# Designing a minibinder against a SiaC family protein

A tyrosine at the very end of the target chain is the most distinctive residue of this site, which extends across a neighboring face of strands. The target is a SiaC family regulatory phosphoprotein domain-containing protein from Cytophagales, possibly just one domain of it, and the binder is a helical protein of 67 residues. All structures and binding effects here are inferred by computation, not observed.

Target sequence: MDELTCQDCNIQYAGQYEVVLIKGDLESPGCITRLKEVMVSISEHLKAQCTLRVYFALENSNKKIKHNVINFLEQLESVRSHKKSIRIFWLYPIGNNKVEHLGYFLQTSFSMTFAILPSY

Starting binder: MTELERLAAIADEVMAFQRENFPGLDLTKPQDFNIVVLNKFPEFLDLTEEQKKTLARLVRERVAAEQ

Backbone model:
């Protein structure tokens, strides 16, 4: 797998705003590495803070992207205690049914609160 | 203050907030607009669809004016 493809996604932790941004395509091994790195930041954040908002702004959805998102959300649930509020903002492009439907599938599969929103 | 004047003031705040806090985001991209506005103005979720569209238009007009 090519490290040059790690730039097809943009994953940021902004602790002062209690926000994680996950943007672009999550296909490459570089993106998987970045997801693992941000999970470390999330774990540390949740030791000190009670809330976190995670924004997904994905451009595409396929089996590989779905697998990577499921793995990330499983890890997120494993580090979340019942006293911590994690909200998922699933921002899908208007007309992108694959990204929209993935959001609803994930909402039924995980206990975290999802806000599934069209992007205008 | 009129509704349009209120939304215009919010658009100005969104522009300033994006520059200060999310300078890498592009307000002309719908997903980026939603990220910025939801972090600055969570009441956005309570706006009508027409109000949401108006705010998005006002922000995009401001971005275009600064280009």
């Amino acid at each position: 797998m090519d490290e040059l493809t790690c730039q097809d996604c943009n994953i940021q932790y902004a602790g002062q705003y209690e926000v994680v941004l996950i943007k672009g395509d999550l296909e490459s091994p570089g993106c998987i590495t970045r997801l693992k790195e941000v999970m470390v930041s999330i774990s540390e954040h949740l030791k000190a803070q009670c809330t976190l908002r995670v924004y997904f702004a994905l451009e595409n959805s396929n089996k590989k992207i779905k697998h990577n998102v499921i793995n990330f959300l499983e890890q997120l649930e494993s580090v979340r205690s019942h006293k911590k509020s994690i909200r998922i903002f699933w921002l899908y492009p208007i007309g992108n049914n694959k990204v929209e439907h993935l959001g609803y599938f994930l909402q039924t599969s995980f206990s975290m609160t999802f806000a599934i929103l069209p992007s205008y | 203050m009129t509704e349009l004047e209120r939304l215009a003031a919010i658009a100005d705040e969104v522009m300033a907030f994006q520059r200060e806090n999310f300078p890498g985001l592009d307000l002309t991209k719908p997903q980026d607009f939603n990220i910025v506005v939801l972090n600055k103005f969570p009441e956005f979720l309570d706006l009508t669809e027409e109000q949401k569209k108006t705010l998005a238009r006002l922000v995009r007009e401001r971005v275009a004016a600064e280009q």

Each design applies replacements to the best binder so far, called the working design, and is compared with it. Replacements always refer to binder residues.

## Helix 2 and its neighbors on the strand face

With N34L and L45P introduced, the predicted affinity of the binder falls. In helix 2, N34 hydrogen-bonds to target S119 and the P118 backbone and touches L91, while L45 in helix 3 rests against target L117. Leucine cannot form those bonds and proline may disturb the helix, but this design has no reliable modelled complex in which to check either idea.

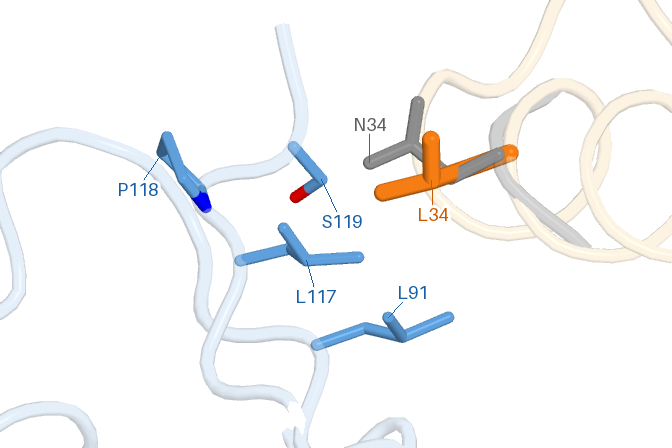
N34L beside target L91, L117, P118 and S119, with the old side chain in gray, the new one in orange and target residues in blue. These views use one predicted model apiece and draw its polar contacts as dashes; the text goes by what most predictions agree on, which may be fewer bonds.

Incorporating N21V, P30R and N39W is expected to reduce affinity sharply. N21 in helix 1 hydrogen-bonds to target Y17, P30 in helix 2 lies against target S119 and Y120, and N39, farther along helix 2, bonds to target R53 and Y55. The new arrangement is uncertain, though removing both amides plausibly costs their polar contacts.

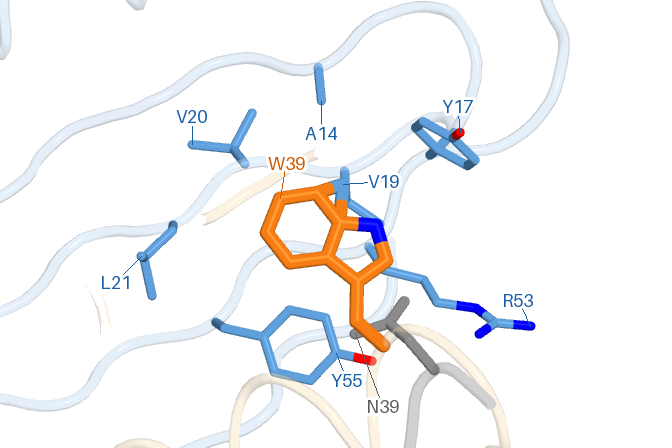
N39W near target Y17, V19, L21, R53 and Y55.

As a result of N21T and Q31Y, much predicted affinity is lost. Q31 in helix 2 fits among target A57, L91, P93 and S119 and bonds to the backbone of L58 and L91. A rigid ring is unlikely to reproduce those bonds, and threonine may fall short of target Y17, although the model cannot place this binder with confidence.

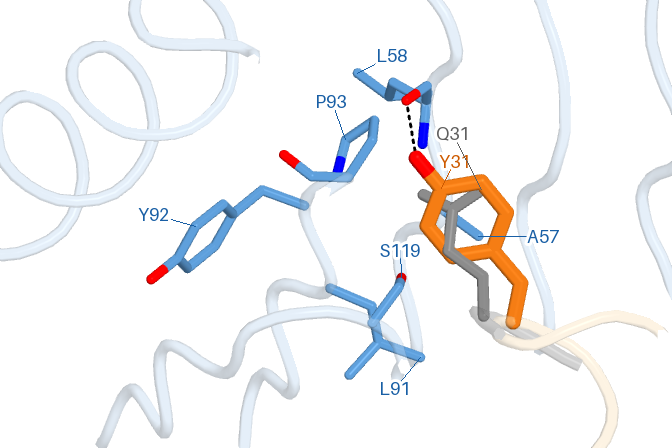
Q31Y among target A57, L58, L91, P93 and S119.

Modelled binding after I35V and N39F deteriorates. I35 in helix 2 covers target L21, Y55 and L91. Valine offers less nonpolar surface, and phenylalanine lacks the amide that N39 presents to target R53 and Y55. Either could contribute, and no dependable structure emerges.

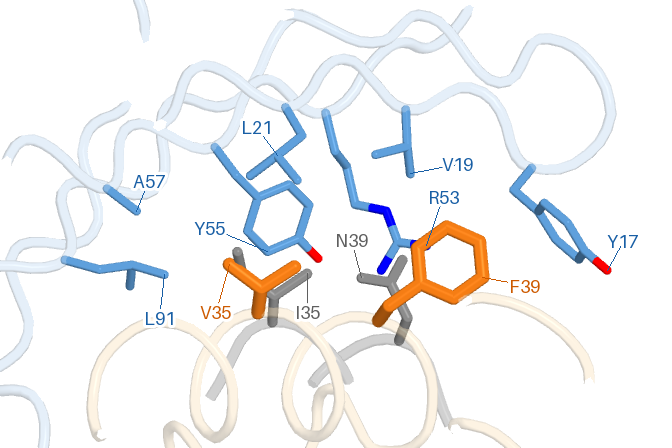
N39F and I35V near target L21, R53, Y55 and L91.

## The flanks of the strand face

Consider F22L, L45N and E49Q. Relative to the working design, predicted affinity is greatly lowered. F22, in the loop after helix 1, touches target L21, and E49 in helix 4 hydrogen-bonds to target Y120. The new contacts are unresolved, but a polar asparagine seems a poor partner for target L117.

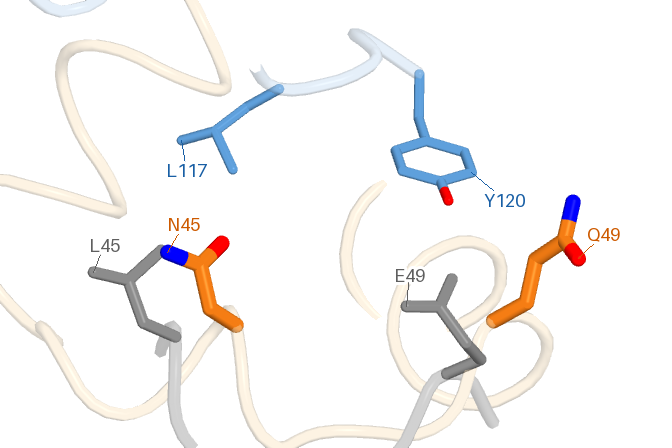
L45N and E49Q beside target L117 and Y120.

The P30M, L45F and E49L variant is predicted to bind far worse. Larger side chains take over the contacts with target S119, Y120 and L117, and position 49 gives up its hydrogen-bonding group. Without a trustworthy model, crowding and the missing bond remain conjectures.

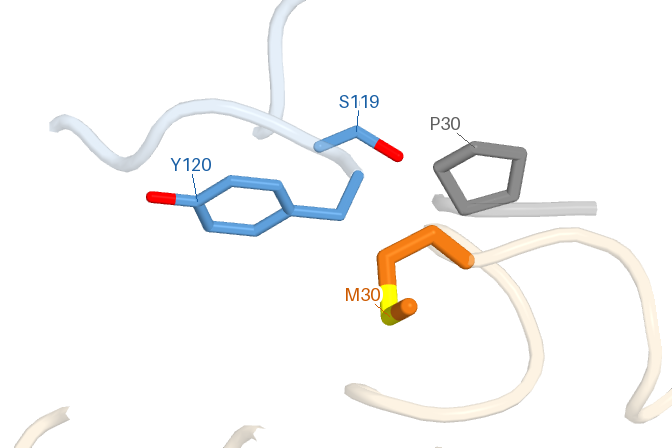
P30M next to target S119 and Y120.

With F22A and N39S introduced, computed affinity falls steeply. Both side chains shrink, so alanine may no longer reach target L21, and serine may not span target R53 and Y55. How this binder sits is unclear.

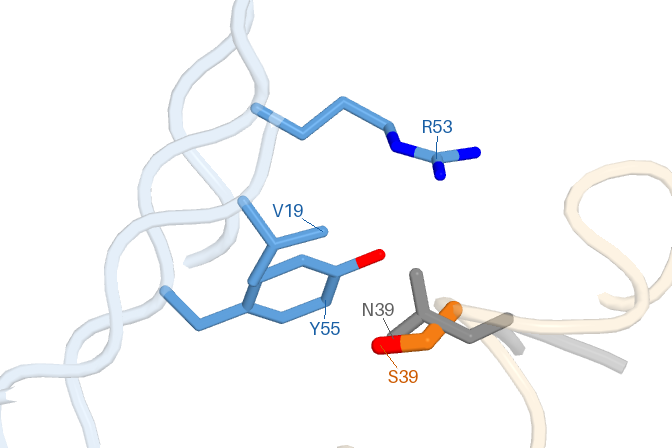
N39S near target V19, R53 and Y55.

## Helix 2 and its supporting helix

Incorporating Q31W and N39R is predicted to reduce affinity greatly. Tryptophan puts a bulky ring where glutamine bonds to the target backbone, and arginine brings a positive charge toward target R53. Both look unfavorable, although no credible complex is available to confirm it.

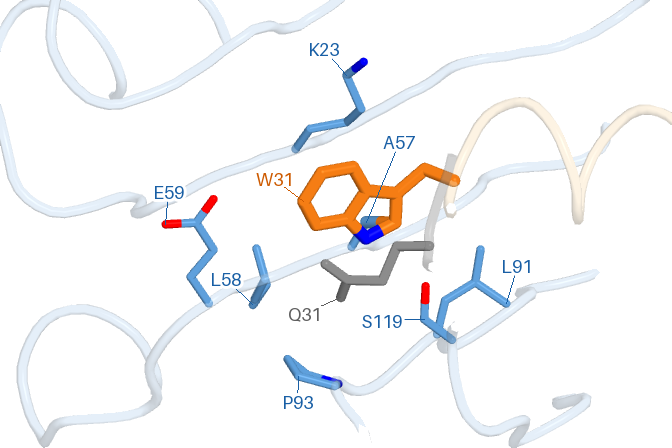
Q31W among target A57, L58, E59, L91, P93 and S119.

As a result of N34M and L38M, a great deal of predicted affinity is gained. M34 gives up the asparagine's hydrogen bonds but lies across target L91, L117, S119 and Y120. M38, a turn along helix 2, keeps target Y55 and F89 and adds L117. Binder F17, F33 and I35 also gain contact with target Y17, Y120 and K23, respectively. Flexible nonpolar chains appear to suit this largely hydrophobic patch, and the earlier N34L result could reflect leucine's branching or the accompanying proline. Both replacements enter the working design.

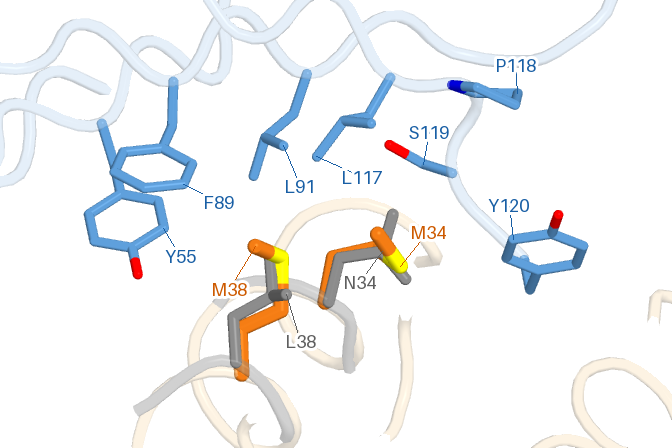
N34M and L38M with target Y55, F89, L91, L117, S119 and Y120.

Predicted binding after A8Q and M15V improves. Neither helix 1 position touches the target consistently, before or after. Binder F22 gains target Y17 while M38 loses target F89, which does not clearly explain the result. Both replacements are carried forward.

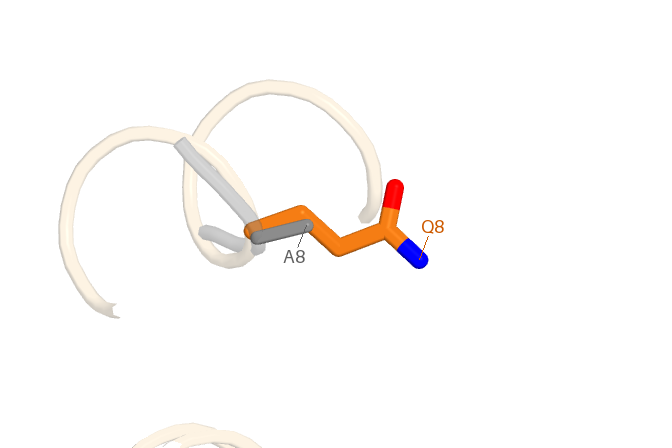
A8Q, with no target residue close enough to be drawn.

## The terminal tyrosine and the adjoining strands

Consider E49D and K52Q. Against the working design, computed affinity is much lower. In helix 4, E49 bonds to target Y120, and both E49 and K52 lie against it. Neither new residue maintains contact, and binder F33 and M34 also lose the tyrosine. Binder Q31 loses target L91, while N39 gains Y55. The shorter side chains probably leave Y120 poorly enclosed.

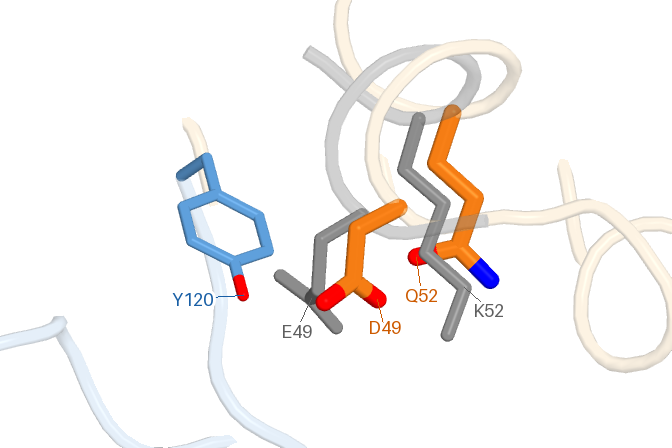
E49D and K52Q around target Y120.

The M38L, N39Q and L45V variant is predicted to bind better. The restored L38 touches target Y55, F89 and L117, where M38 has retained only Y55. In the working design N39 bonds only to target R53, whereas Q39 also bonds to and rests on Y55, perhaps through its longer reach. V45 keeps target L117. Although binder F22 loses target L21 and I35 loses L91, all three replacements are retained.

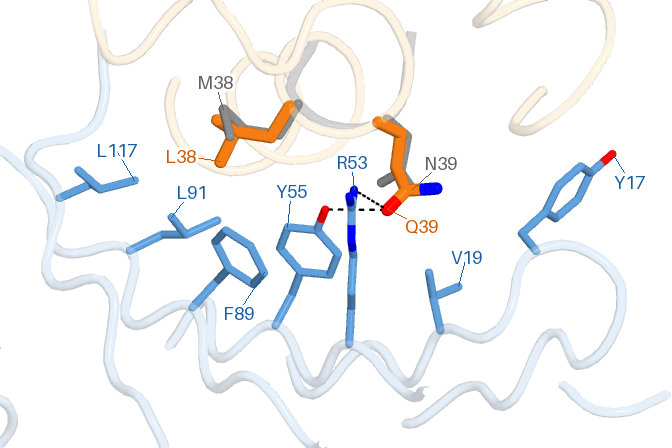
M38L and N39Q with target R53, Y55, F89, L91 and L117.

With F33R and L38F introduced, predicted affinity drops markedly. In helix 2, R33 trades the phenylalanine's contact with target Y120 for a bond to its backbone, while binder P30 loses its contact and R60 in helix 4 loses its own backbone bond there. F38 keeps the leucine's partners, so the visible disruption centers on Y120, though the larger ring may also contribute.

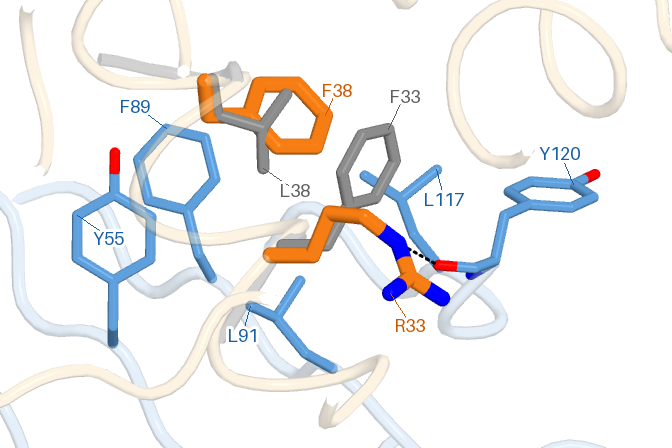
L38F and F33R near target Y55, F89, L117 and Y120.

Incorporating P30Q, K52R and A56Q is expected to reduce affinity substantially. All three original residues border target Y120, with P30 from helix 2 and the others from helix 4. Larger polar side chains may crowd it, but the modelled placement is too uncertain to say.

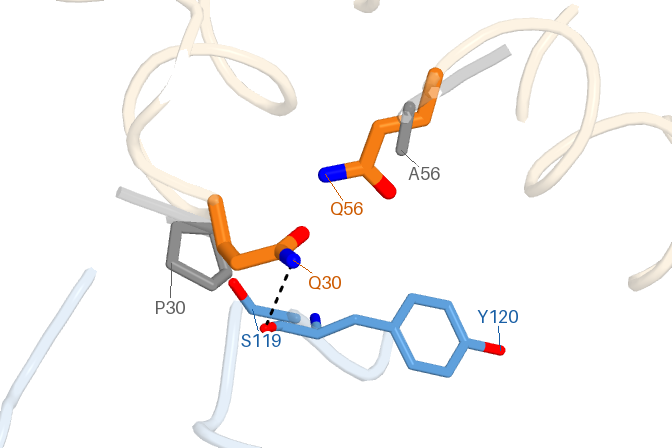
P30Q and A56Q beside target S119 and Y120.

As a result of P30L, Q31N and E49Q, predicted affinity is lost by a wide margin. L30 keeps the proline's partners. N31 still touches target A57 and bonds to S119, but loses P93 and the backbone bonds to L58 and L91, presumably because it is shorter. Q49 touches target Y120 without bonding to it, and binder L25 and F44 lose target K23 and Y120, respectively.

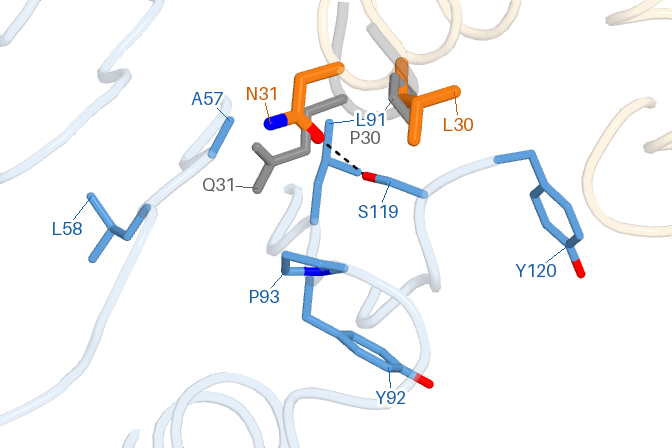
Q31N and P30L near target A57, L58, L91, P93, S119 and Y120.

Computed binding after K52D and A56V deteriorates severely. Aspartate lacks the long chain that lysine lays against target Y120, and branched valine may fit poorly where alanine meets that residue. No reliable complex is obtained to test these explanations.

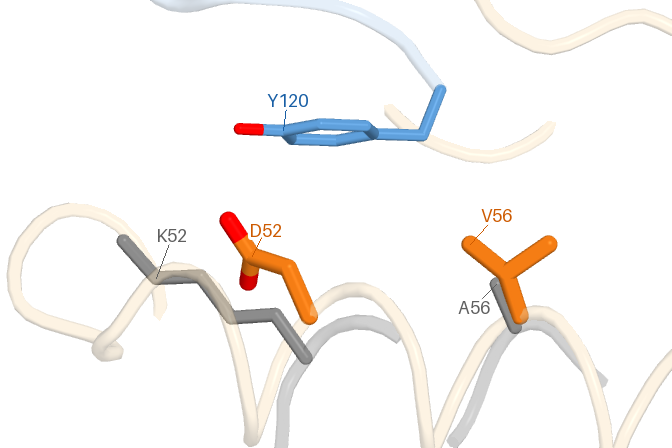
K52D and A56V around target Y120.

## Charged contacts at the edges

Consider D32S and R60L. Modelled affinity lies far below that of the working design. D32 in helix 2 forms a salt bridge with target K23, which serine only grazes. L60 loses the bond to the target Y120 backbone, and binder F33 also leaves that residue. Removing polar anchors from separate edges probably accounts for the decline.

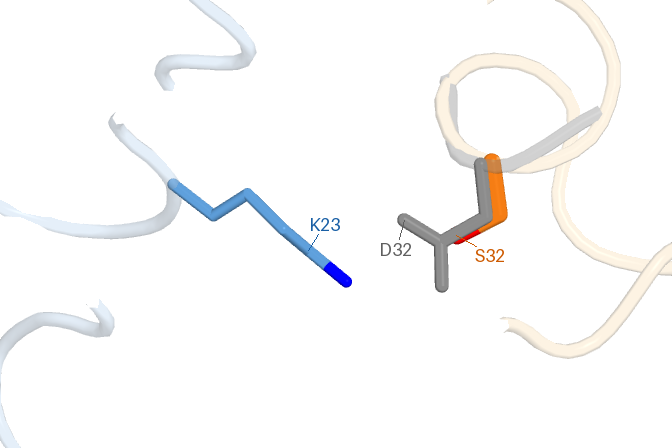
D32S beside target K23.

The F22Y, D32N and M34R variant is predicted to bind much worse. It adds a hydroxyl to the ring touching target Y17, neutralizes the partner of target K23, and puts a charge near target L91 and L117. The last two changes seem chemically unsuitable, but the binder's position is not established.

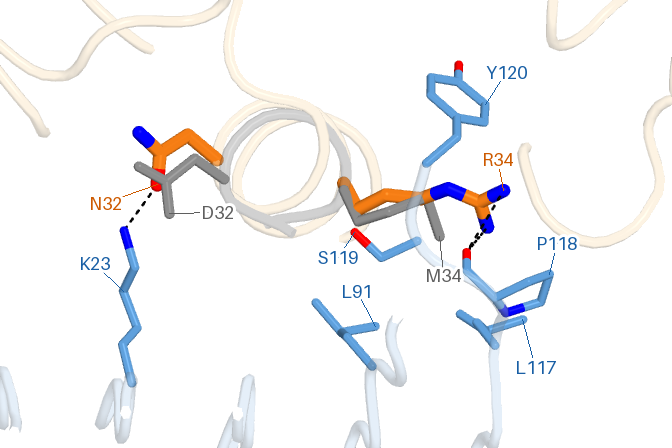
M34R and D32N near target K23, L91, L117, S119 and Y120.

## What the site favors

The best design comes from the M38L, N39Q and L45V step and differs from the start by A8Q, M15V, N34M, N39Q and L45V. Its interface is modelled with confidence, and its predicted binding is far better than that of the starting binder.

Final binder: MTELERLQAIADEVVAFQRENFPGLDLTKPQDFMIVVLQKFPEFVDLTEEQKKTLARLVRERVAAEQ

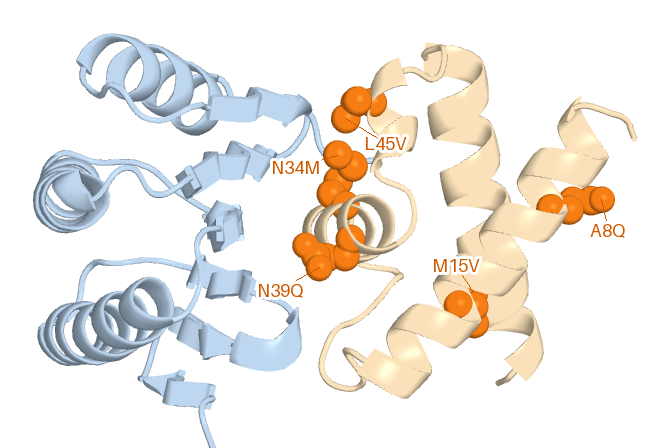
The final complex, with the target in pale blue, the binder in pale orange and side chains that differ from the start as orange spheres.

Because replacements are made in groups, individual preferences are inferences. The predictions favor nonpolar cover for the target's strand face: flexible methionine at binder position 34, aliphatic I35 and L38, and valine or leucine at 45, together meeting target L21, Y55, F89, L91 and L117. They also favor enclosing target Y120 with binder P30, F33, M34, F44, K53, the long chain of K52 and the small A56, with hydrogen bonds from E49 and R60.

Around this core, the favored polar residues are Q31 for the target backbone at L58 and L91, an amide at 39 for target R53 and Y55, acidic D32 for target K23, and N21, alongside F22, for target Y17. The predictions weigh against designs that put rings at 31 or 39, add positive charge at 33, 34 or 39, remove the acid at 32 or 49, shorten 31, 49 or 52, or enlarge 30 or 56.